Researcher: The target is an Imm8 family immunity protein from Pandoraea sp. ISTKB: MRAKIKSISNDEFDLESFRPDDPKSFFLTLRMRVGREGTATADDFELLVCSPAWLLKSTWQPTWGRHMLIVQEYDFHEIERFIHEYVDRCEGANWVEVATKLSR

The starting design is a 91-residue minibinder: MAFVSREVYRLVREFLREFRRNVREDASVSPRDVRDFLREFRENGRRDLRETISRIRERFLGRRISREVYGIIFLFFWENFLTRQNASLFQ

Predicted structure:
Amino acid sequence: MRAKIKSISNDEFDLESFRPDDPKSFFLTLRMRVGREGTATADDFELLVCSPAWLLKSTWQPTWGRHMLIVQEYDFHEIERFIHEYVDRCEGANWVEVATKLSR
Amino acid sequence: MAFVSREVYRLVREFLREFRRNVREDASVSPRDVRDFLREFRENGRRDLRETISRIRERFLGRRISREVYGIIFLFFWENFLTRQNASLFQ
């Protein structure tokens, strides 16, 4: 079975108009509804998109770096493209297996 | 990406929204002070979200903070509360 992104949003911002003050030092959480292709159901996933410059200033304690997409500079279309390509490659025998790959 | 409990996420987001209102360019709270305070929670193994919010609010809320301090606090919640919820959902 294959994963399908049903929506990508942020609770505070309209993603089409969002622009960080500094494109090279930012973070943004993305809420994604992702479910089995061909169904209406979806689970909620959260992704932290951020830049190395932001991490440099923010990692004052050890951090595993899980569930992050690290990009040098904010470019929503490039970020969105990368996420779609990643999700399109998440396949498995059942939804639990697919969701586990999504949560890496 | 992380699978996140809606309740945990909502509590953290509401707290961080309050905290963001205190972001100023003339900050009085140093990143080192925040790091040292948050390290205490890690070393003592505290996992109660509401207690953690209460302690951080008591210590720092209402103080002038920088964008850097805000980021440190956000990443702390991301690492310790938001990502941990994902692990329990895929056991």

How does it sit?

Modeller: All structures and outcomes here are computed, not measured. The binder's N-terminal loop lies along the target strand carrying Phe45 and Glu46. Helix 4 covers target Phe27, Leu48 and Trp54, helix 2 meets target Trp60, and arginines on helix 1 pair with target Glu12.

Researcher: Binder Glu79 rests against target Thr63 and Trp64. With glutamine in its place, which way would binding move?

Modeller: Probably nowhere. Gln79 hydrogen-bonds to the backbone of target Pro62 and Trp64, but binder Trp78 loses its bond to target Arg66, among other losses. These may cancel out, and Glu79 stays.

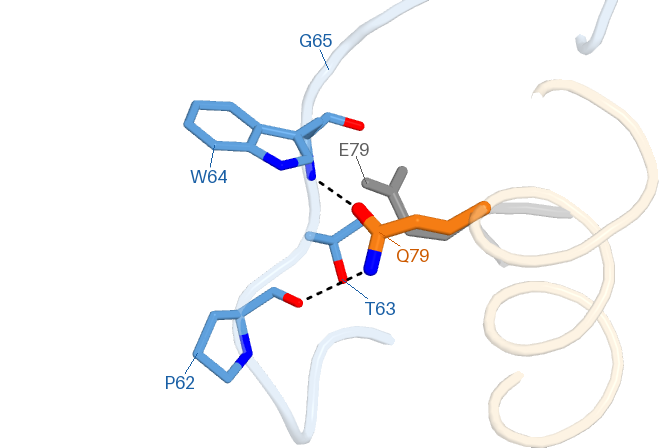
Glutamine in place of Glu79 near target Thr63 and Trp64, with the old side chain gray, the new orange and the target blue. In every panel, a dashed line is a polar contact in that particular model; only those that persist from model to model count as bonds in the text.

Researcher: Binder Gly71 grazes target Trp54 and Ser58. Does histidine there improve affinity?

Modeller: No, predicted affinity is steady. His71 meets target Phe27 and hydrogen-bonds to Trp54, but binder Glu68, Tyr70 and Leu75 lose contacts, so it seems to displace its neighbours. Glycine stays.

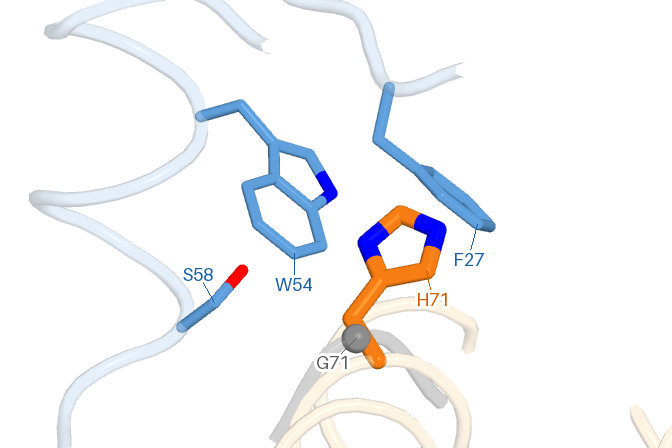
Histidine in place of Gly71, with target Phe27, Trp54 and Ser58.

Researcher: Categorise tryptophan in place of Phe74 together with isoleucine in place of Leu75. Phe74 touches target Phe27, Thr29, Leu48 and Trp54; Leu75 touches Trp54, Ser58 and Thr59.

Modeller: Affinity-reducing, by prediction. Ile75 keeps leucine's partners, but Trp74 loses target Trp54, and binder Pro31 leaves target Trp60. The patch may be sensitive to shape, though neither replacement can be blamed alone. Both are dropped.

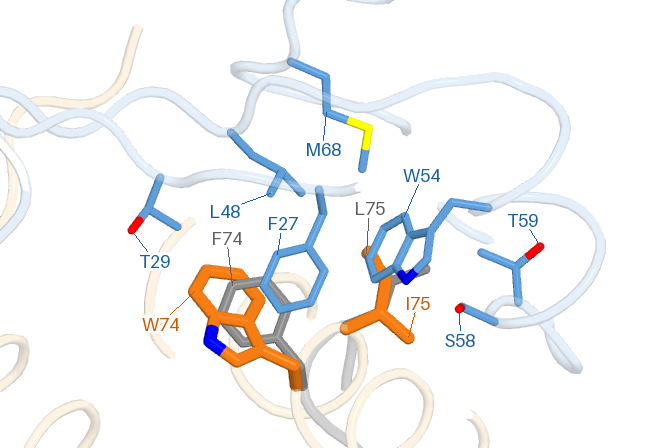
Tryptophan and isoleucine in place of Phe74 and Leu75, with target Phe27, Leu48 and Trp54.

Researcher: Arg39, on binder helix 2, only brushes target Gln61. Where would serine take binding?

Modeller: It most likely stays flat. Ser39 has no lasting contact, and arginine probably contributed little. The parent sequence stands.

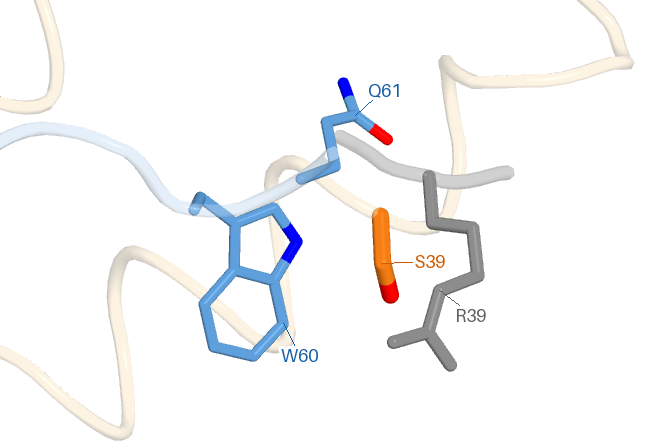
Serine in place of Arg39, with target Trp60 and Gln61.

Researcher: Binder Tyr9 packs against and hydrogen-bonds to target Glu46, while Ile72 lies on target Ser58 and Trp60. Do alanine in place of Tyr9 and histidine in place of Ile72 help?

Modeller: No, computed affinity holds level. Ala9 hardly reaches Glu46, while His72 bonds to the Ser58 backbone and touches Trp60 and Gln61. A gain could be masking a loss. Neither is kept.

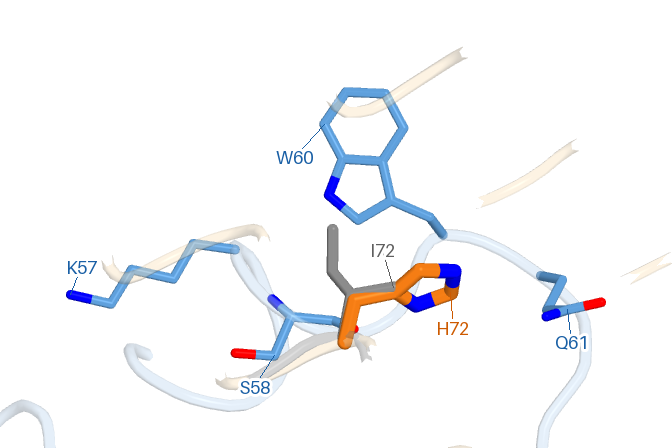
Histidine in place of Ile72, with target Ser58, Trp60 and Gln61.

Researcher: How would you class arginine in place of Glu79, which contacts target Thr63 and Trp64?

Modeller: Strongly affinity-reducing, as predicted. The candidate has no reliable pose, so its contacts can't be read. A long, positive side chain may be unwelcome near the loop bearing target Arg66. Glu79 stays.

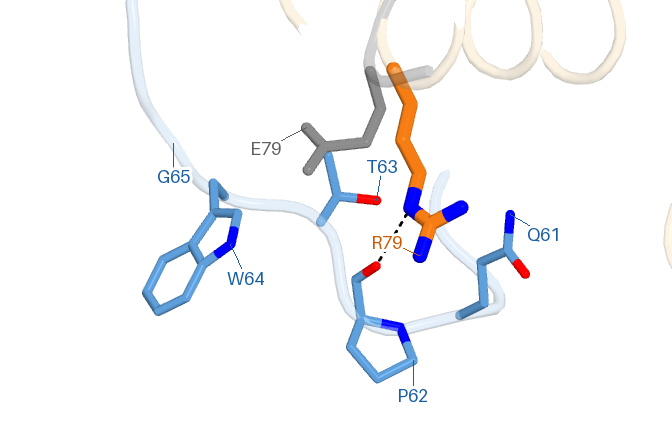
Arginine in place of Glu79, with the target loop from Gln61 to Gly65.

Researcher: Suppose asparagine takes the place of Tyr9, the partner of target Glu46. Which way does binding go?

Modeller: Upward, most likely. Asn9 keeps the hydrogen bond, binder Arg13 gains a salt bridge to Glu46, and binder Val4 settles onto target Asp44 and Phe45. Removing the ring plausibly lets them approach. This becomes the parent sequence.

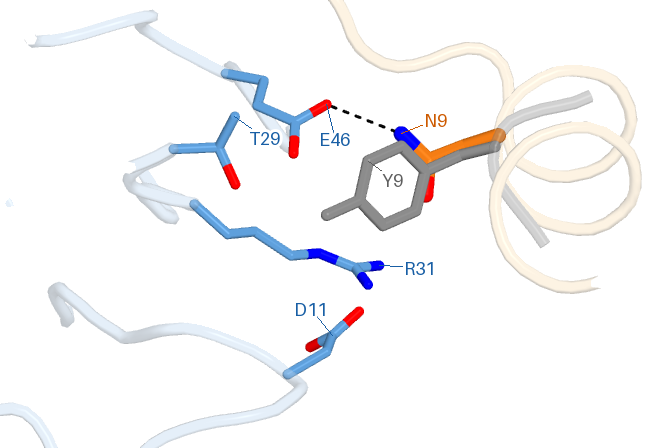
Asparagine in place of Tyr9, with target Arg31 and Glu46.

Researcher: Binder Val4 now lies across target Asp44, Phe45 and Glu46, bonding backbone to backbone with Asp44. Does lysine there raise affinity?

Modeller: No, predicted affinity drops. Lys4 makes no stable contact despite those acids, and binder Met1 loses target Met32, Phe45 and Leu47. Valine's preference for an extended backbone may help seat this whole segment. It stays.

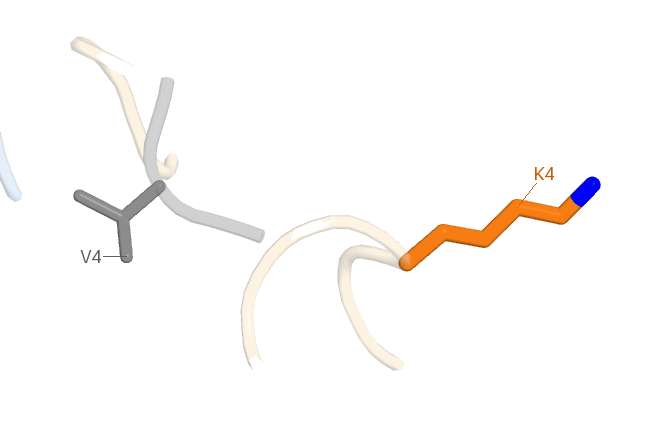
Lysine in place of Val4, with the old binder laid onto the new pose and no target residue close enough to draw.

Researcher: Binder Arg6 forms a salt bridge with target Asp44 and sits near target Arg31. Categorise proline in its place.

Modeller: Affinity-enhancing in the model, although Pro6 has no persistent target contact. Relief of repulsion from Arg31 may outweigh the lost bridge, and proline often suits the start of a helix. The parent sequence takes Pro6.

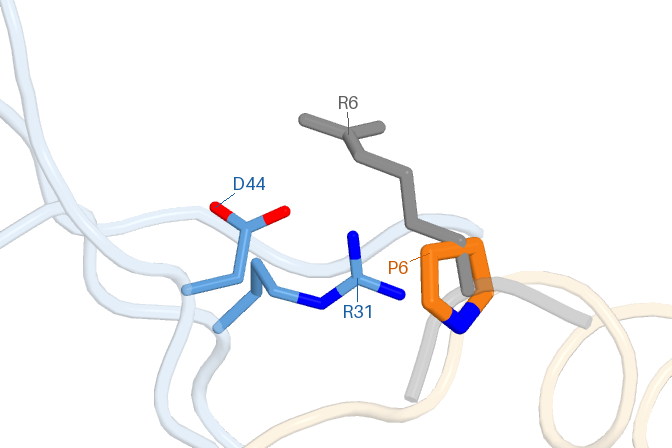
Proline in place of Arg6, with target Arg31 and Asp44.

Researcher: Binder Arg20 pairs with target Glu12. What would valine there do to binding?

Modeller: Probably nothing. Val20 gives up the salt bridge, which seems dispensable, perhaps because binder Arg17 also pairs with Glu12. Arg20 stays.

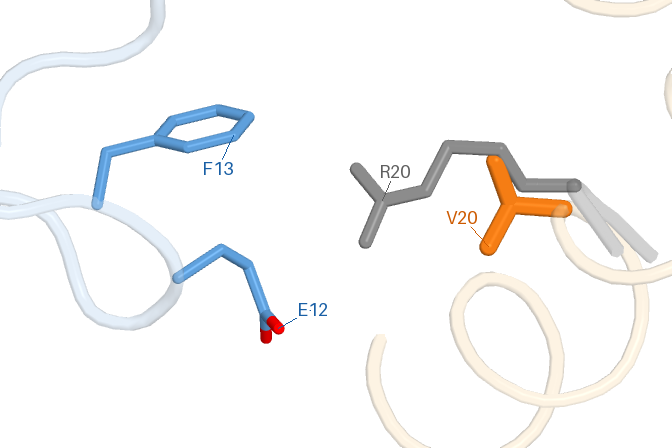
Valine in place of Arg20, with target Glu12 and Phe13.

Researcher: Does glutamine in place of Leu75, which sits against target Trp54, Ser58 and Thr59, improve affinity?

Modeller: No, predicted affinity falls sharply. Gln75 hydrogen-bonds to Thr59, but binder Pro31, Arg35 and Glu68 lose contacts with target Trp60, Gln61 and Lys57. One bond probably can't repay putting a polar amide in a greasy site. Leucine stays.

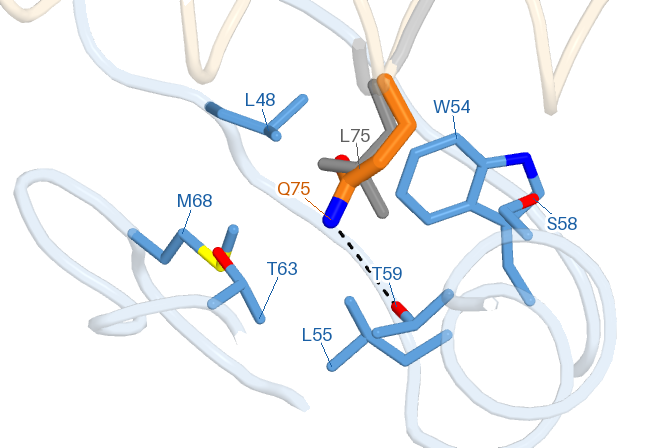
Glutamine in place of Leu75, with target Trp54, Ser58 and Thr59.

Researcher: In the current parent sequence, Asn9 hydrogen-bonds to target Arg31 and Glu46. How does alanine in its place rate?

Modeller: Affinity-reducing, the predictions say. Both bonds go, and binder Val4 loses target Arg31 and Asp44. Small size alone seems insufficient here, and the amide appears to matter. Asn9 stays.

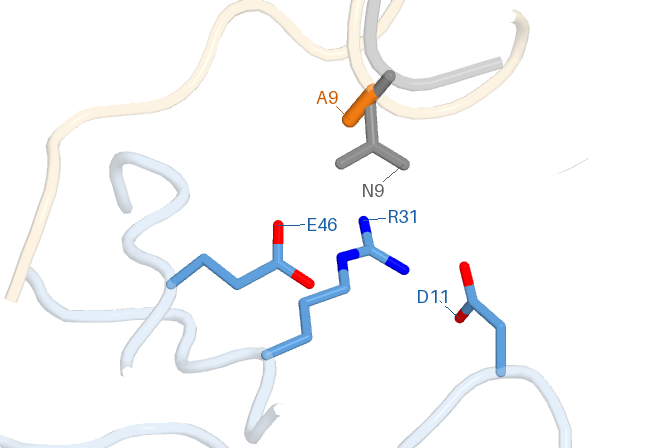
Alanine in place of Asn9, with target Arg31 and Glu46.

Researcher: Binder Leu38 just skims target Gln61. Which direction would methionine send binding?

Modeller: Probably neither. Met38 reaches target Trp60 and Gln61, but binder Glu68 loses its hydrogen bond to Trp60, possibly an even trade. The parent sequence is unchanged.

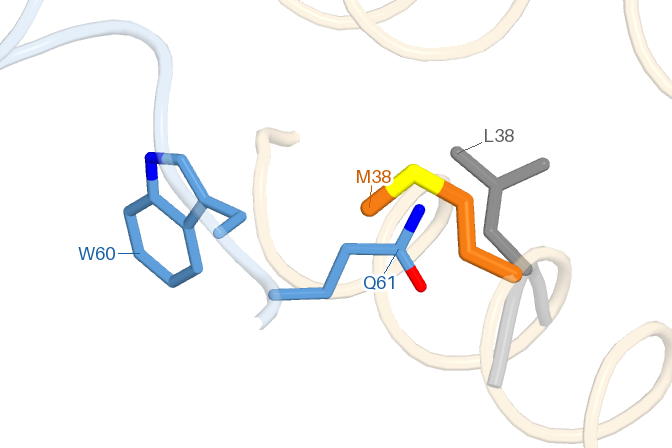
Methionine in place of Leu38, with target Trp60 and Gln61.

Researcher: Is methionine in place of Leu75, against target Trp54, Ser58 and Thr59, an improvement?

Modeller: No, modelled affinity drops. Met75 additionally reaches target Thr63 and Met68, yet binder Pro31, Arg35 and Glu68 lose the same contacts as with glutamine. Leucine's shape seems to matter as well as its hydrophobicity, and it stays.

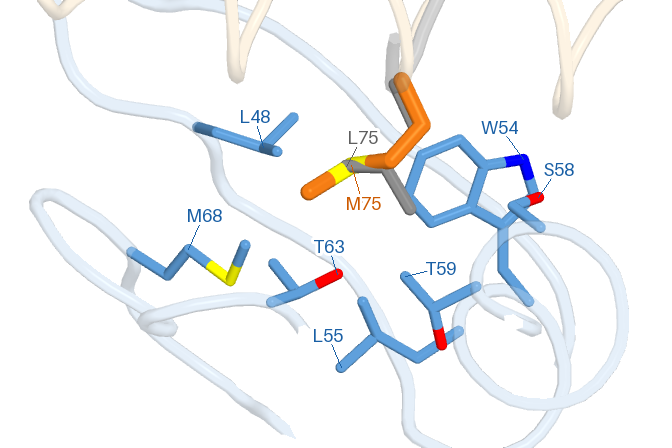
Methionine in place of Leu75, with target Trp54, Thr63 and Met68.

Researcher: Categorise valine in place of Ala2 plus glutamate in place of Arg20. Ala2 touches target His67 and bonds backbone to backbone with Glu46; Arg20 pairs with target Glu12.

Modeller: Predicted to be affinity-enhancing. Val2 keeps alanine's contacts and adds packing against Glu46. Glu20 has no regular partner, and binder Arg67 loses its bridge to target Asp21. Valine's fit along the strand is a plausible cause, but it isn't isolated. Both enter the parent sequence.

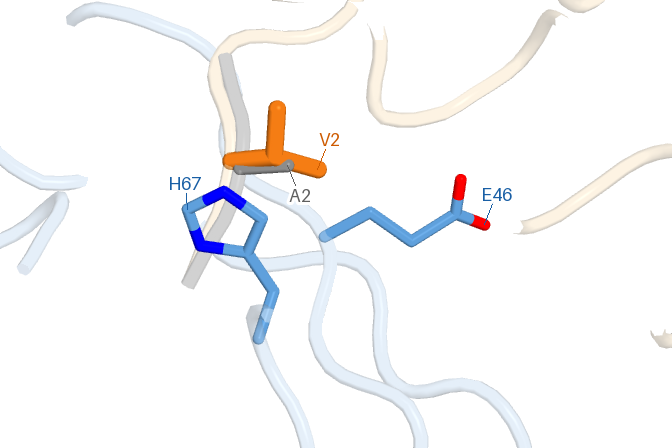
Valine in place of Ala2, with target Glu46 and His67.

Researcher: With histidine in place of Glu79, beside target Thr63 and Trp64, where would binding head?

Modeller: Downward, most likely. His79 keeps both partners and bonds to the Trp64 backbone, while binder Trp78 loses its bond to target Arg66. Glutamine lost that bond with no predicted penalty, so the contacts don't explain the drop. Glu79 stays.

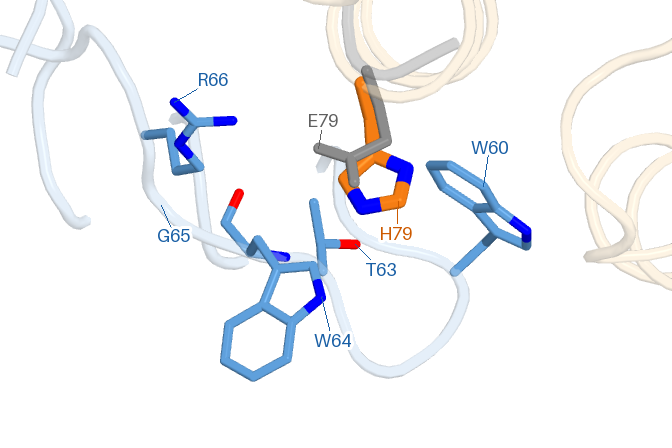
Histidine in place of Glu79, with target Thr63, Trp64 and Arg66.

Researcher: Binder Phe3 touches target Asp43, Phe45 and Ala99, while Glu20 has no partner. Do methionine in place of Phe3 and arginine in place of Glu20 improve affinity?

Modeller: No, predicted affinity is steady. Met3 loses Ala99, while binder Arg20 and Arg67 regain their bridges to target Glu12 and Asp21. The effects may be small or may offset each other. Neither replacement is kept.

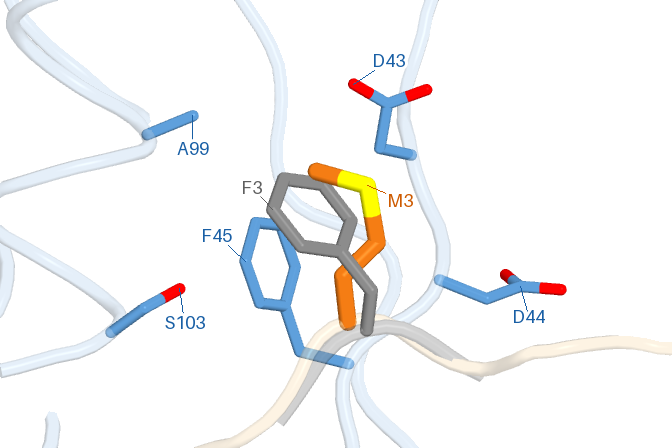
Methionine in place of Phe3, with target Asp43, Phe45 and Ala99.

Researcher: Which design comes out best, and what does this target want?

Modeller: The best carries Val2, Pro6, Asn9 and Glu20. It has a confident modelled interface and is predicted to bind far better than the start: MVFVSPEVNRLVREFLREFERNVREDASVSPRDVRDFLREFRENGRRDLRETISRIRERFLGRRISREVYGIIFLFFWENFLTRQNASLFQ

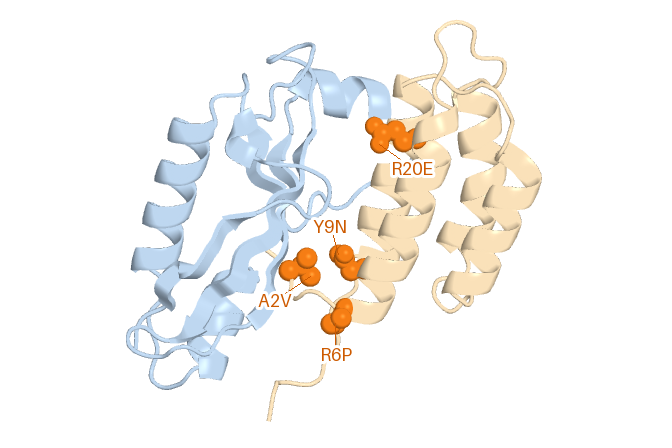
The final complex, target pale blue and binder pale orange, with side chains that differ from the start as orange spheres.

The predictions favor an extended, hydrophobic binder N-terminus, with Met1 against target Met32, Phe45 and Leu47, and valines at 2 and 4 pairing their backbones with target Glu46 and Asp44. They prefer proline to arginine at binder position 6, near target Arg31, and a compact hydrogen-bonding asparagine at 9, which appears to let binder Arg13 reach Glu46.

On helix 4, they favor keeping Phe74, Leu75 and Trp78 over the target surface around Leu48 and Trp54, with glutamate or glutamine at 79. They argue against lysine at 4, alanine for Asn9, glutamine or methionine at 75, and arginine or histidine at 79. Extra contacts at binder positions 38 and 71 bring no predicted gain, apparently because neighbouring residues give up theirs.